Reshaping a nanobody against a bacterial glutaredoxin

The surface this nanobody covers is made mostly of loops, bordered by helices and a strand, and it offers both nonpolar side chains and exposed backbone. It belongs to a glutaredoxin family protein from Gracilibacillus thailandensis. All structures and binding outcomes here are computer predictions, not measurements.

The target sequence is: MKGENVMKQVILYSSDHCIFCVKMKEWLKQNQISYIDKNLKKREYSQELKQYNAVGIPFILIIDNKTNDKKIVQGFQPDLVKKYLND

The starting nanobody is: EVQLQASGGGLVQAGGSLRLSCAASGRTISTYDMAWFRQAPGKEREFVTAIGSNPRYTSYTDSVKGRFTISRDNAKNTVYLEMNSLKPEDTAVYYCATARPPPGGFFYLEQGVEYWGQGTQVTVSS

Backbone model:
Amino acid sequence: MKGENVMKQVILYSSDHCIFCVKMKEWLKQNQISYIDKNLKKREYSQELKQYNAVGIPFILIIDNKTNDKKIVQGFQPDLVKKYLND
Amino acid sequence: EVQLQASGGGLVQAGGSLRLSCAASGRTISTYDMAWFRQAPGKEREFVTAIGSNPRYTSYTDSVKGRFTISRDNAKNTVYLEMNSLKPEDTAVYYCATARPPPGGFFYLEQGVEYWGQGTQVTVSS
């Protein structure tokens, strides 16, 4: 079942100063997971996080493009990211 | 309910040092992550540093790394911020804050704060 859901979009909200965000980017790269980086230096991205009631970063939004279903991972939780990508 | 009392602010010359204290009451803070935020005039409040309920885990915004040190003393229900090599751009009201730790390690946003202290003014003159 690996790689069969290419219709999922991964969005990472991050800051350059966040060590856990750096670790998450490294993990995503090592696992060949494509993602959109939304760096919080842009004010519009911090406003998006307010809508999700986010506590902090790294904050990952995984969207199933077929159903528009959304899954959220808060903090450095690579196993949960992997689970949601494979569901 | 947690009440947070920040103190130790003041006026200091550039290159100087200050030590801020944040005494908590109402609940023990040993299981909470604790953080310092600051707000300069005309700017939004920004994250400065946090210390985990496990005090091995600390994080700092880049502009204060190597100059500021966060610590905690759970027996005194208190968090400290040691500020060295102070610069005029460090001038701000400093707020201590609590948050519940999420799994996996975390850099806190203001909206994730559960309880705020009232702040203490730090002014750094050149």

Residues are numbered sequentially along each chain, not by an antibody scheme. At first, the binder's CDR3 loop makes backbone hydrogen bonds to target A54, V55, I57 and F76, while its framework residue D62 hydrogen bonds to target H17. Each step mutates the best design so far, called the reference.

How do L109V and Q111Y, both in CDR3, affect recognition of the target? Predicted recognition suffers. In the reference, binder L109 packs against target L49, V55 and G56, and binder Q111 hydrogen bonds to the backbone of target L49 and A54. The variant has no reliable pose. Valine's shorter reach or tyrosine's bulk could be responsible.

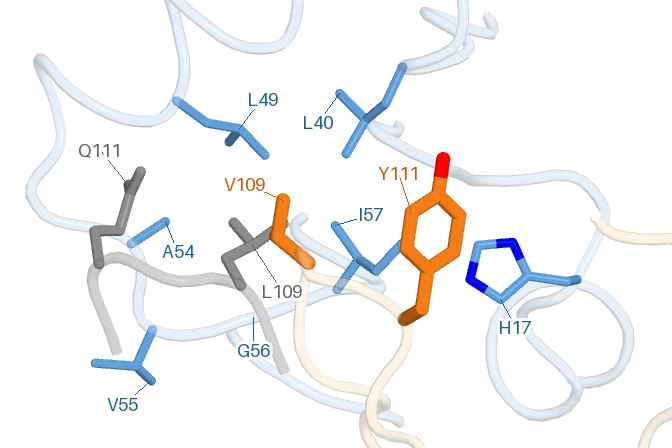
L109V and Q111Y near target L49, A54 and V55, with old side chains gray, new ones orange and target residues blue. Dashes in these pictures mark polar contacts in a single prediction; some don't hold up in repeat predictions, and the text doesn't count them.

Which binds more tightly, the reference or a variant with F106Y and F107W in CDR3? The reference is predicted to. Binder F106 rests on target V55, G56, Q74 and G75, and binder F107 on target C18 and I57. An added hydroxyl and a larger ring may fit poorly there, though the variant cannot be placed well enough to tell.

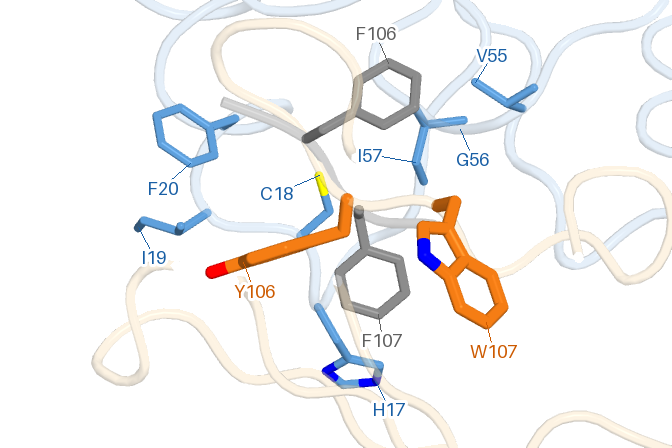
F106Y and F107W near target C18, V55, G56 and I57.

Do F107I and Q111S make the binder less effective? No, it is predicted to be more effective. Binder I107 gives up the phenylalanine's packing and its backbone bond to target I57, merely brushing V55 and G56. Binder S111 keeps only the hydrogen bond to the target A54 backbone. Elsewhere, binder E44 gains a salt bridge to target K50, and binder Y108 packs on target G56. The smaller side chains may let the loop settle differently. Both mutations are carried forward.

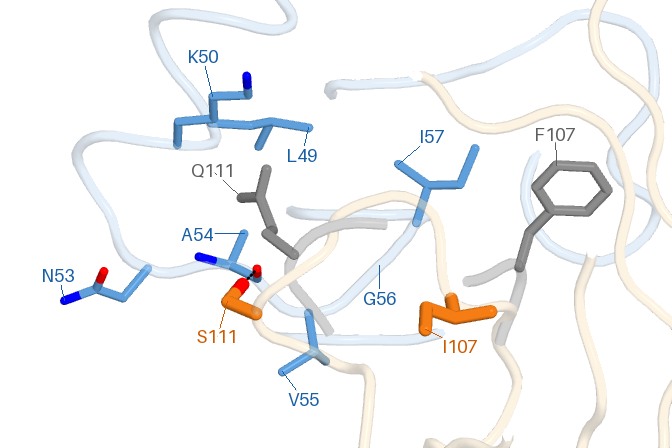
F107I and Q111S near target A54, V55, G56 and I57.

What does S111Y do to recognition? Predicted recognition falls sharply, and no dependable pose remains. The binder's serine hydrogen bonds to the target A54 backbone, as glutamine did before it. Tyrosine holds its hydroxyl beyond a rigid ring, probably too bulky for this spot.

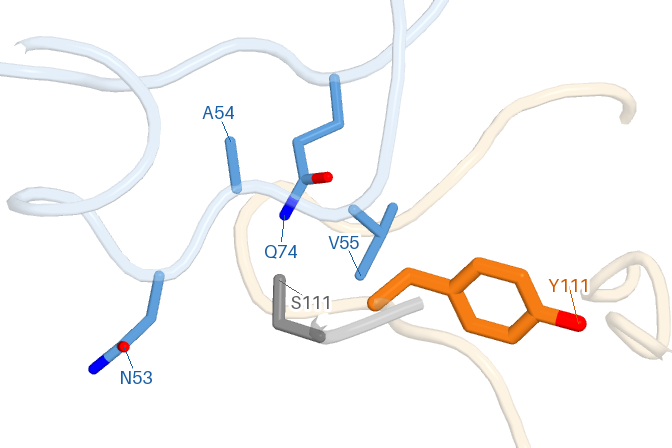
S111Y laid onto the earlier design's pose, near target N53, A54 and V55.

Compare the reference with a variant carrying Y57V in CDR2 and G112I in CDR3: which holds the target more tightly? The reference, by a wide predicted margin. Binder Y57 only grazes target I19, and binder G112 target V55. Such light contacts do not explain the outcome, and the variant's position is uncertain.

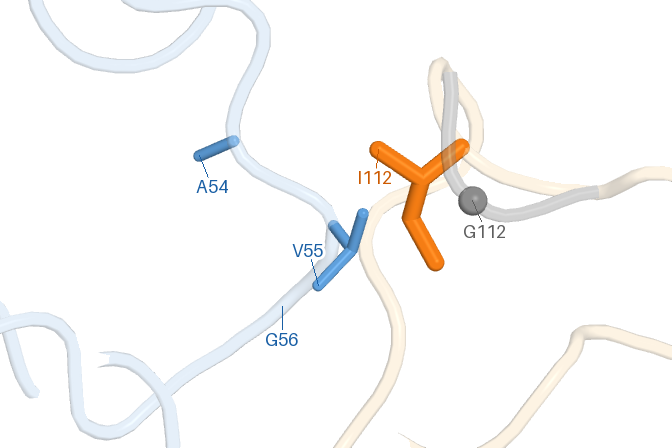
G112I near target A54, V55 and G56.

Does G105E, in CDR3, weaken the binder? Yes, predicted binding is far weaker, with no credible pose. Binder G105 lies lightly against target F20, I57 and P58. Glutamate would bring charge to that nonpolar patch and restrict a backbone that may need glycine's freedom.

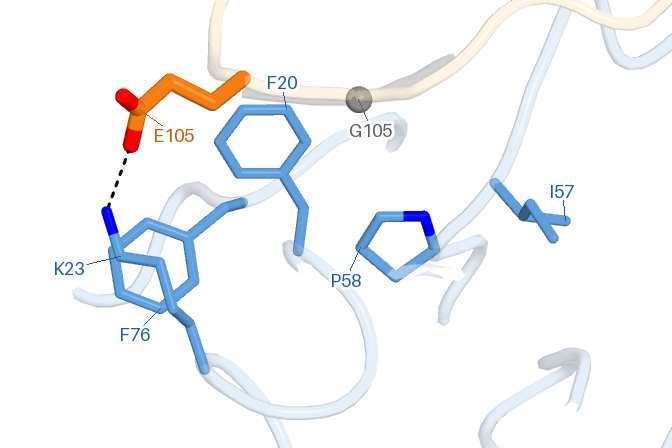
G105E near target F20, I57 and P58.

How is recognition affected by G105V with Y108N? It is predicted to suffer. Binder Y108 packs on target L40, G56 and I57 and makes a backbone bond to V55. Asparagine offers less nonpolar surface, while valine may crowd the glycine's place. No clear pose emerges to distinguish these explanations.

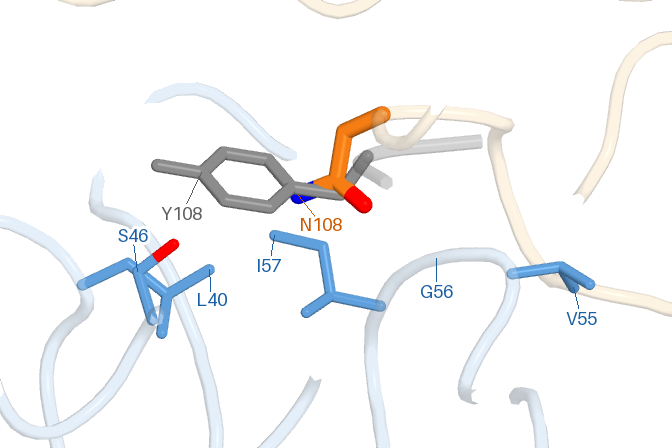
Y108N near target L40, V55, G56 and I57.

Which binds better, the reference or a variant with P103E and Y108K in CDR3? The prediction strongly favors the reference and leaves the variant's placement unresolved. Binder P103 packs on target Q77 and makes a backbone bond to F76. Glutamate removes proline's rigidity, and lysine puts a charge where the binder's tyrosine covers target L40, so either could hurt.

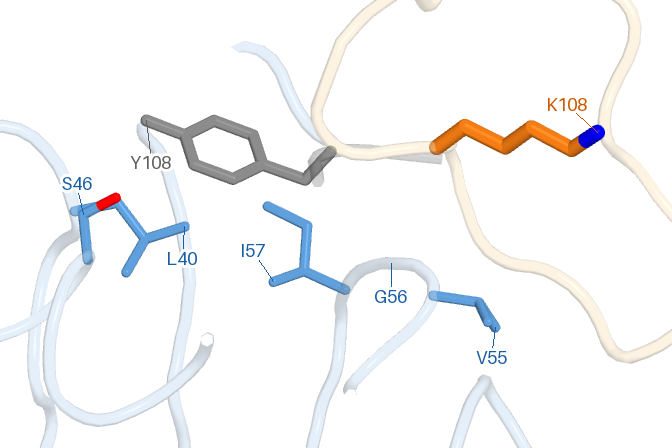
Y108K near target L40, V55, G56 and I57.

Is the binder less effective with L109R? Yes, the prediction is for weaker binding, without a trustworthy pose. Binder L109 packs on target L49, K50 and A54, with a backbone bond to V55. Arginine likely suits this nonpolar contact poorly and brings positive charge close to target K50.

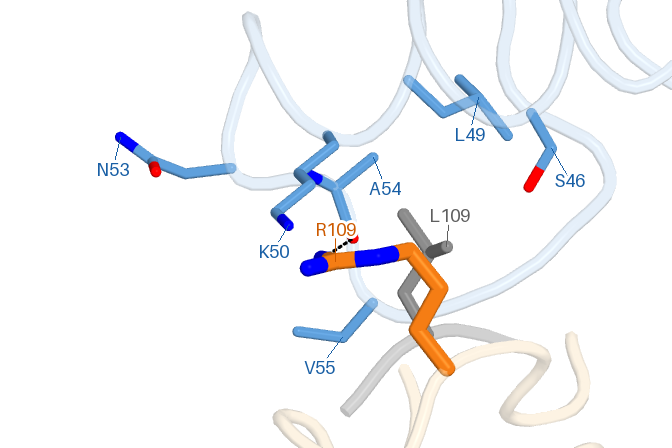
L109R near target L49, K50, A54 and V55.

What effect does S59Y, in CDR2, have on recognition? Predicted recognition improves greatly. The binder's serine hydrogen bonds to the target H17 backbone. Tyrosine instead hydrogen bonds to target S15 and packs on S15, H17, C18 and I57, apparently filling space that serine leaves open. Binder Y57 also gains packing on target F20, and binder F106 on target C18 and I19, while binder D62 no longer sits near the like-charged target D16. This variant becomes the reference.

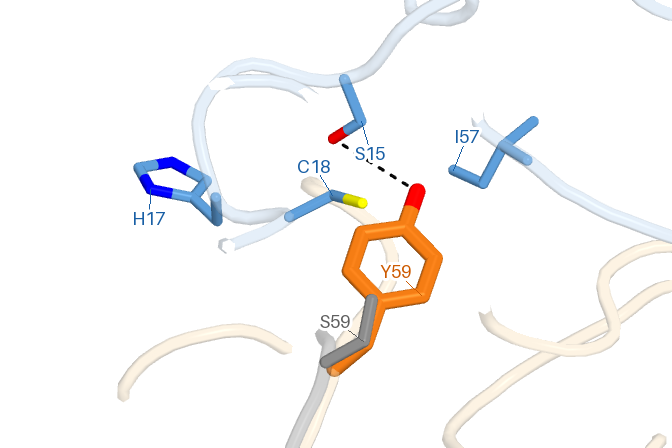
S59Y near target S15, H17, C18 and I57.

Set Y59Q with P103Y against the reference: which binds more tightly? The reference is expected to, by far. Glutamine can hydrogen bond but lacks the ring that binder Y59 lays against target H17 and C18. Losing the binder's proline may also loosen the loop beside target F76. The variant finds no convincing pose.

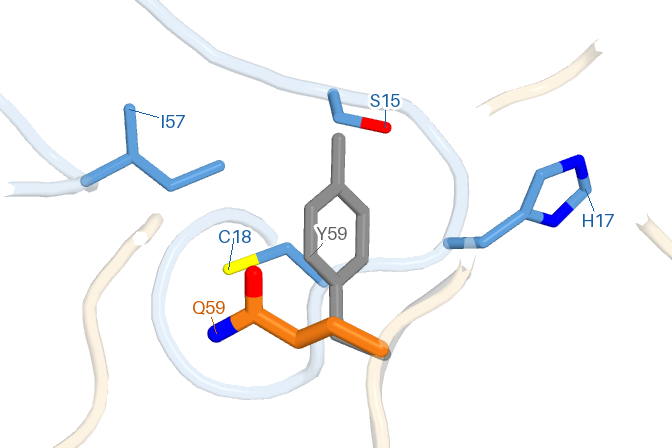
Y59Q laid onto the earlier design's pose, near target S15, H17, C18 and I57.

Do G105V and Y108F leave the binder less effective? Yes, much less in the prediction. Binder V105 packs on target G56, away from the glycine's former neighbors. Binder F108 loses the tyrosine's packing on target L40 and its backbone bond to V55. Binder I107 gains contacts with target C18 and I57, but binder Y59 loses its packing on S15 and C18, and binder Y57 on F20. CDR3 seems to shift at CDR2's expense.

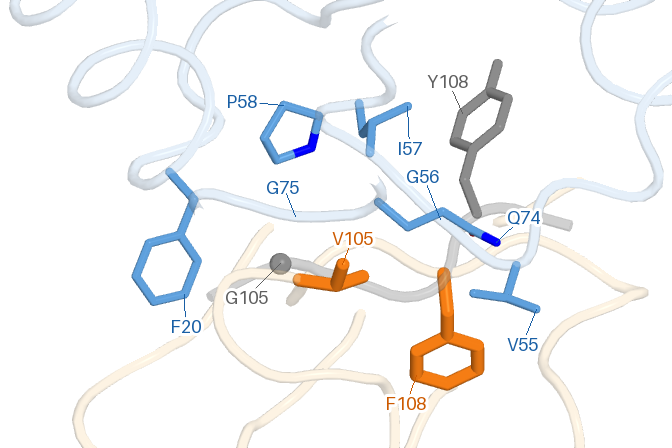
G105V and Y108F near target F20, V55, G56 and I57.

How does recognition respond to P102I and Y108W in CDR3? It declines in the prediction. Binder W108 keeps the tyrosine's contacts and adds packing on target I57. Binder I102 packs on target V55, leaving the proline's contacts with G56, Q74 and G75. Binder P103 loses its hold on target F76 and Q77, which may outweigh the larger ring's gain.

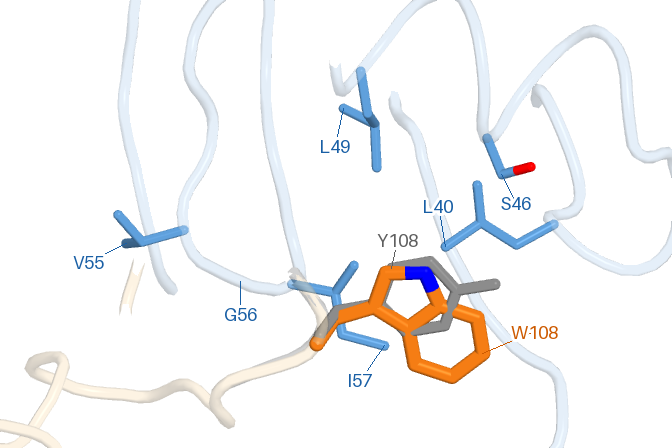
Y108W near target L40, V55, G56 and I57.

Which is the tighter binder, the reference or a variant with G105R and Y108S? Predictions put the reference far ahead and give the variant no settled pose. Arginine adds bulk and charge beside target F20 and P58, while serine removes the ring covering target L40 and G56. Either could be costly.

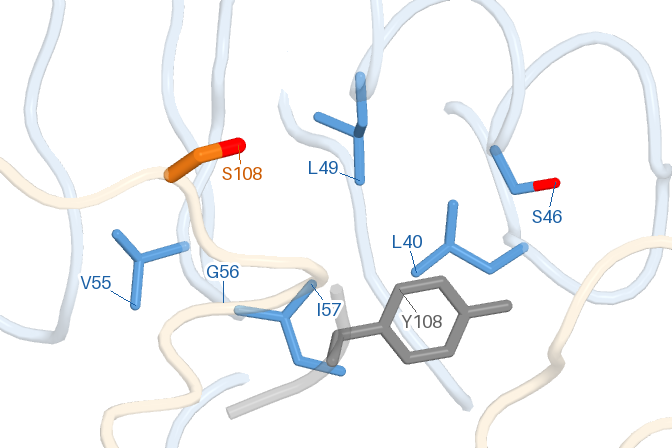
Y108S laid onto the earlier design's pose, near target L40, V55 and G56.

Do Y59I and G105H reduce the binder's effectiveness? Yes, the predicted drop is large, and the pose becomes unreliable. Isoleucine cannot make the tyrosine's side-chain hydrogen bond to target S15, and histidine may not fit where glycine sits near target I57 and P58.

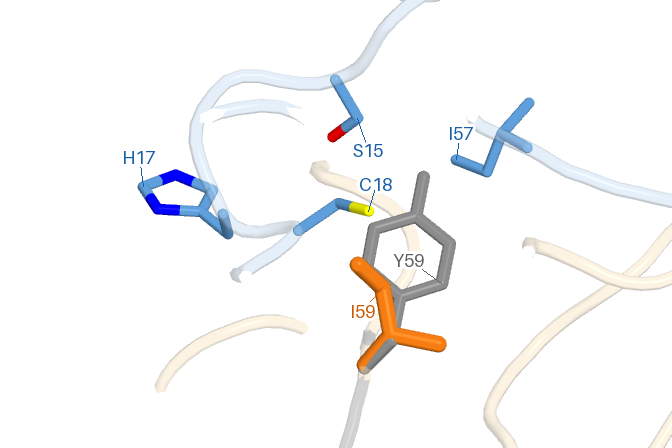
Y59I laid onto the earlier design's pose, near target S15, H17, C18 and I57.

What does Y59R alone do to recognition? Predicted recognition is far poorer, with no firm placement. Arginine is long and can donate hydrogen bonds, but its flexible, charged side chain probably cannot replace an aromatic ring against target H17, C18 and I57.

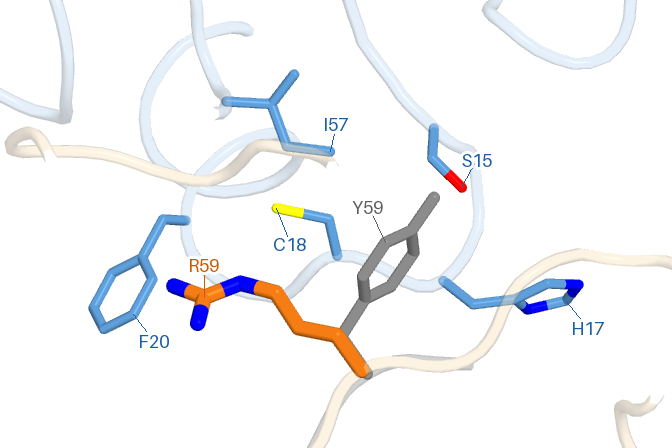
Y59R laid onto the earlier design's pose, near target S15, H17, C18 and I57.

Which binds more tightly, the reference or a variant with G52L in CDR2 and P102I? The variant is predicted to. Binder G52 makes no steady contact, whereas leucine reaches target F20. Binder I102 packs on target V55 and Q74, binder L109 gains packing on V55, and binder P103 keeps its bond to target F76. Added nonpolar contact plausibly helps, although neither mutation is tested alone. Both are kept.

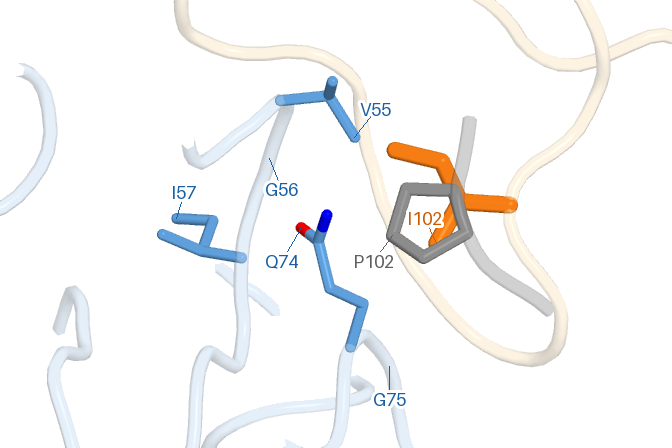
P102I near target V55, G56, Q74 and G75.

This design is the best overall. It carries G52L, S59Y, P102I, F107I and Q111S, has a confidently modelled interface, and is predicted to bind far better than the starting nanobody.

Its sequence is: EVQLQASGGGLVQAGGSLRLSCAASGRTISTYDMAWFRQAPGKEREFVTAILSNPRYTYYTDSVKGRFTISRDNAKNTVYLEMNSLKPEDTAVYYCATARPIPGGFIYLESGVEYWGQGTQVTVSS

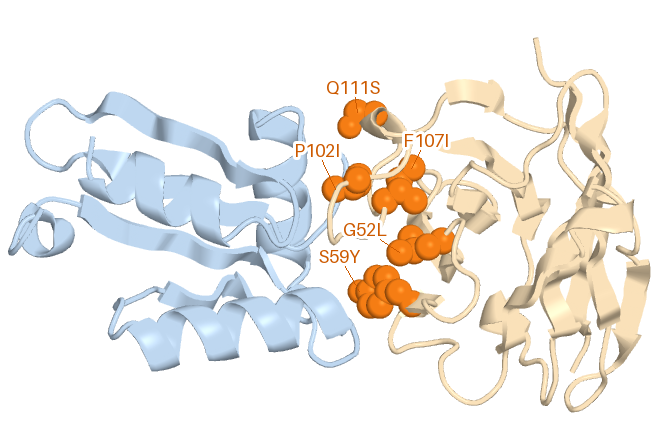
The final complex, with the target pale blue, the binder pale orange and side chains that differ from the start as orange spheres.

For this target, the predictions favor a CDR3 that pairs with exposed backbone: binder P103 and G104 with target F76, binder F106 with target I57, and binder Y108 and L109 with target V55. They favor nonpolar packing around those bonds, with binder Y108 on target L40, binder L109 on target L49 and binder I102 on target V55. A small polar residue at binder position 111 suits the target A54 backbone.

In CDR2, the clearest preference is tyrosine at position 59, whose ring and hydroxyl suit the pocket around target S15, H17, C18 and I57. Binder L52 and Y57 cover target F20, and framework E44 and D62 add polar links to target K50 and H17.

The predictions disfavor charged side chains at binder positions 59, 105 and 109, and tyrosine at 111. Every variant replacing binder G105 or Y108 fares worse, though most carry a second mutation, so the predictions favor keeping that glycine and that tyrosine.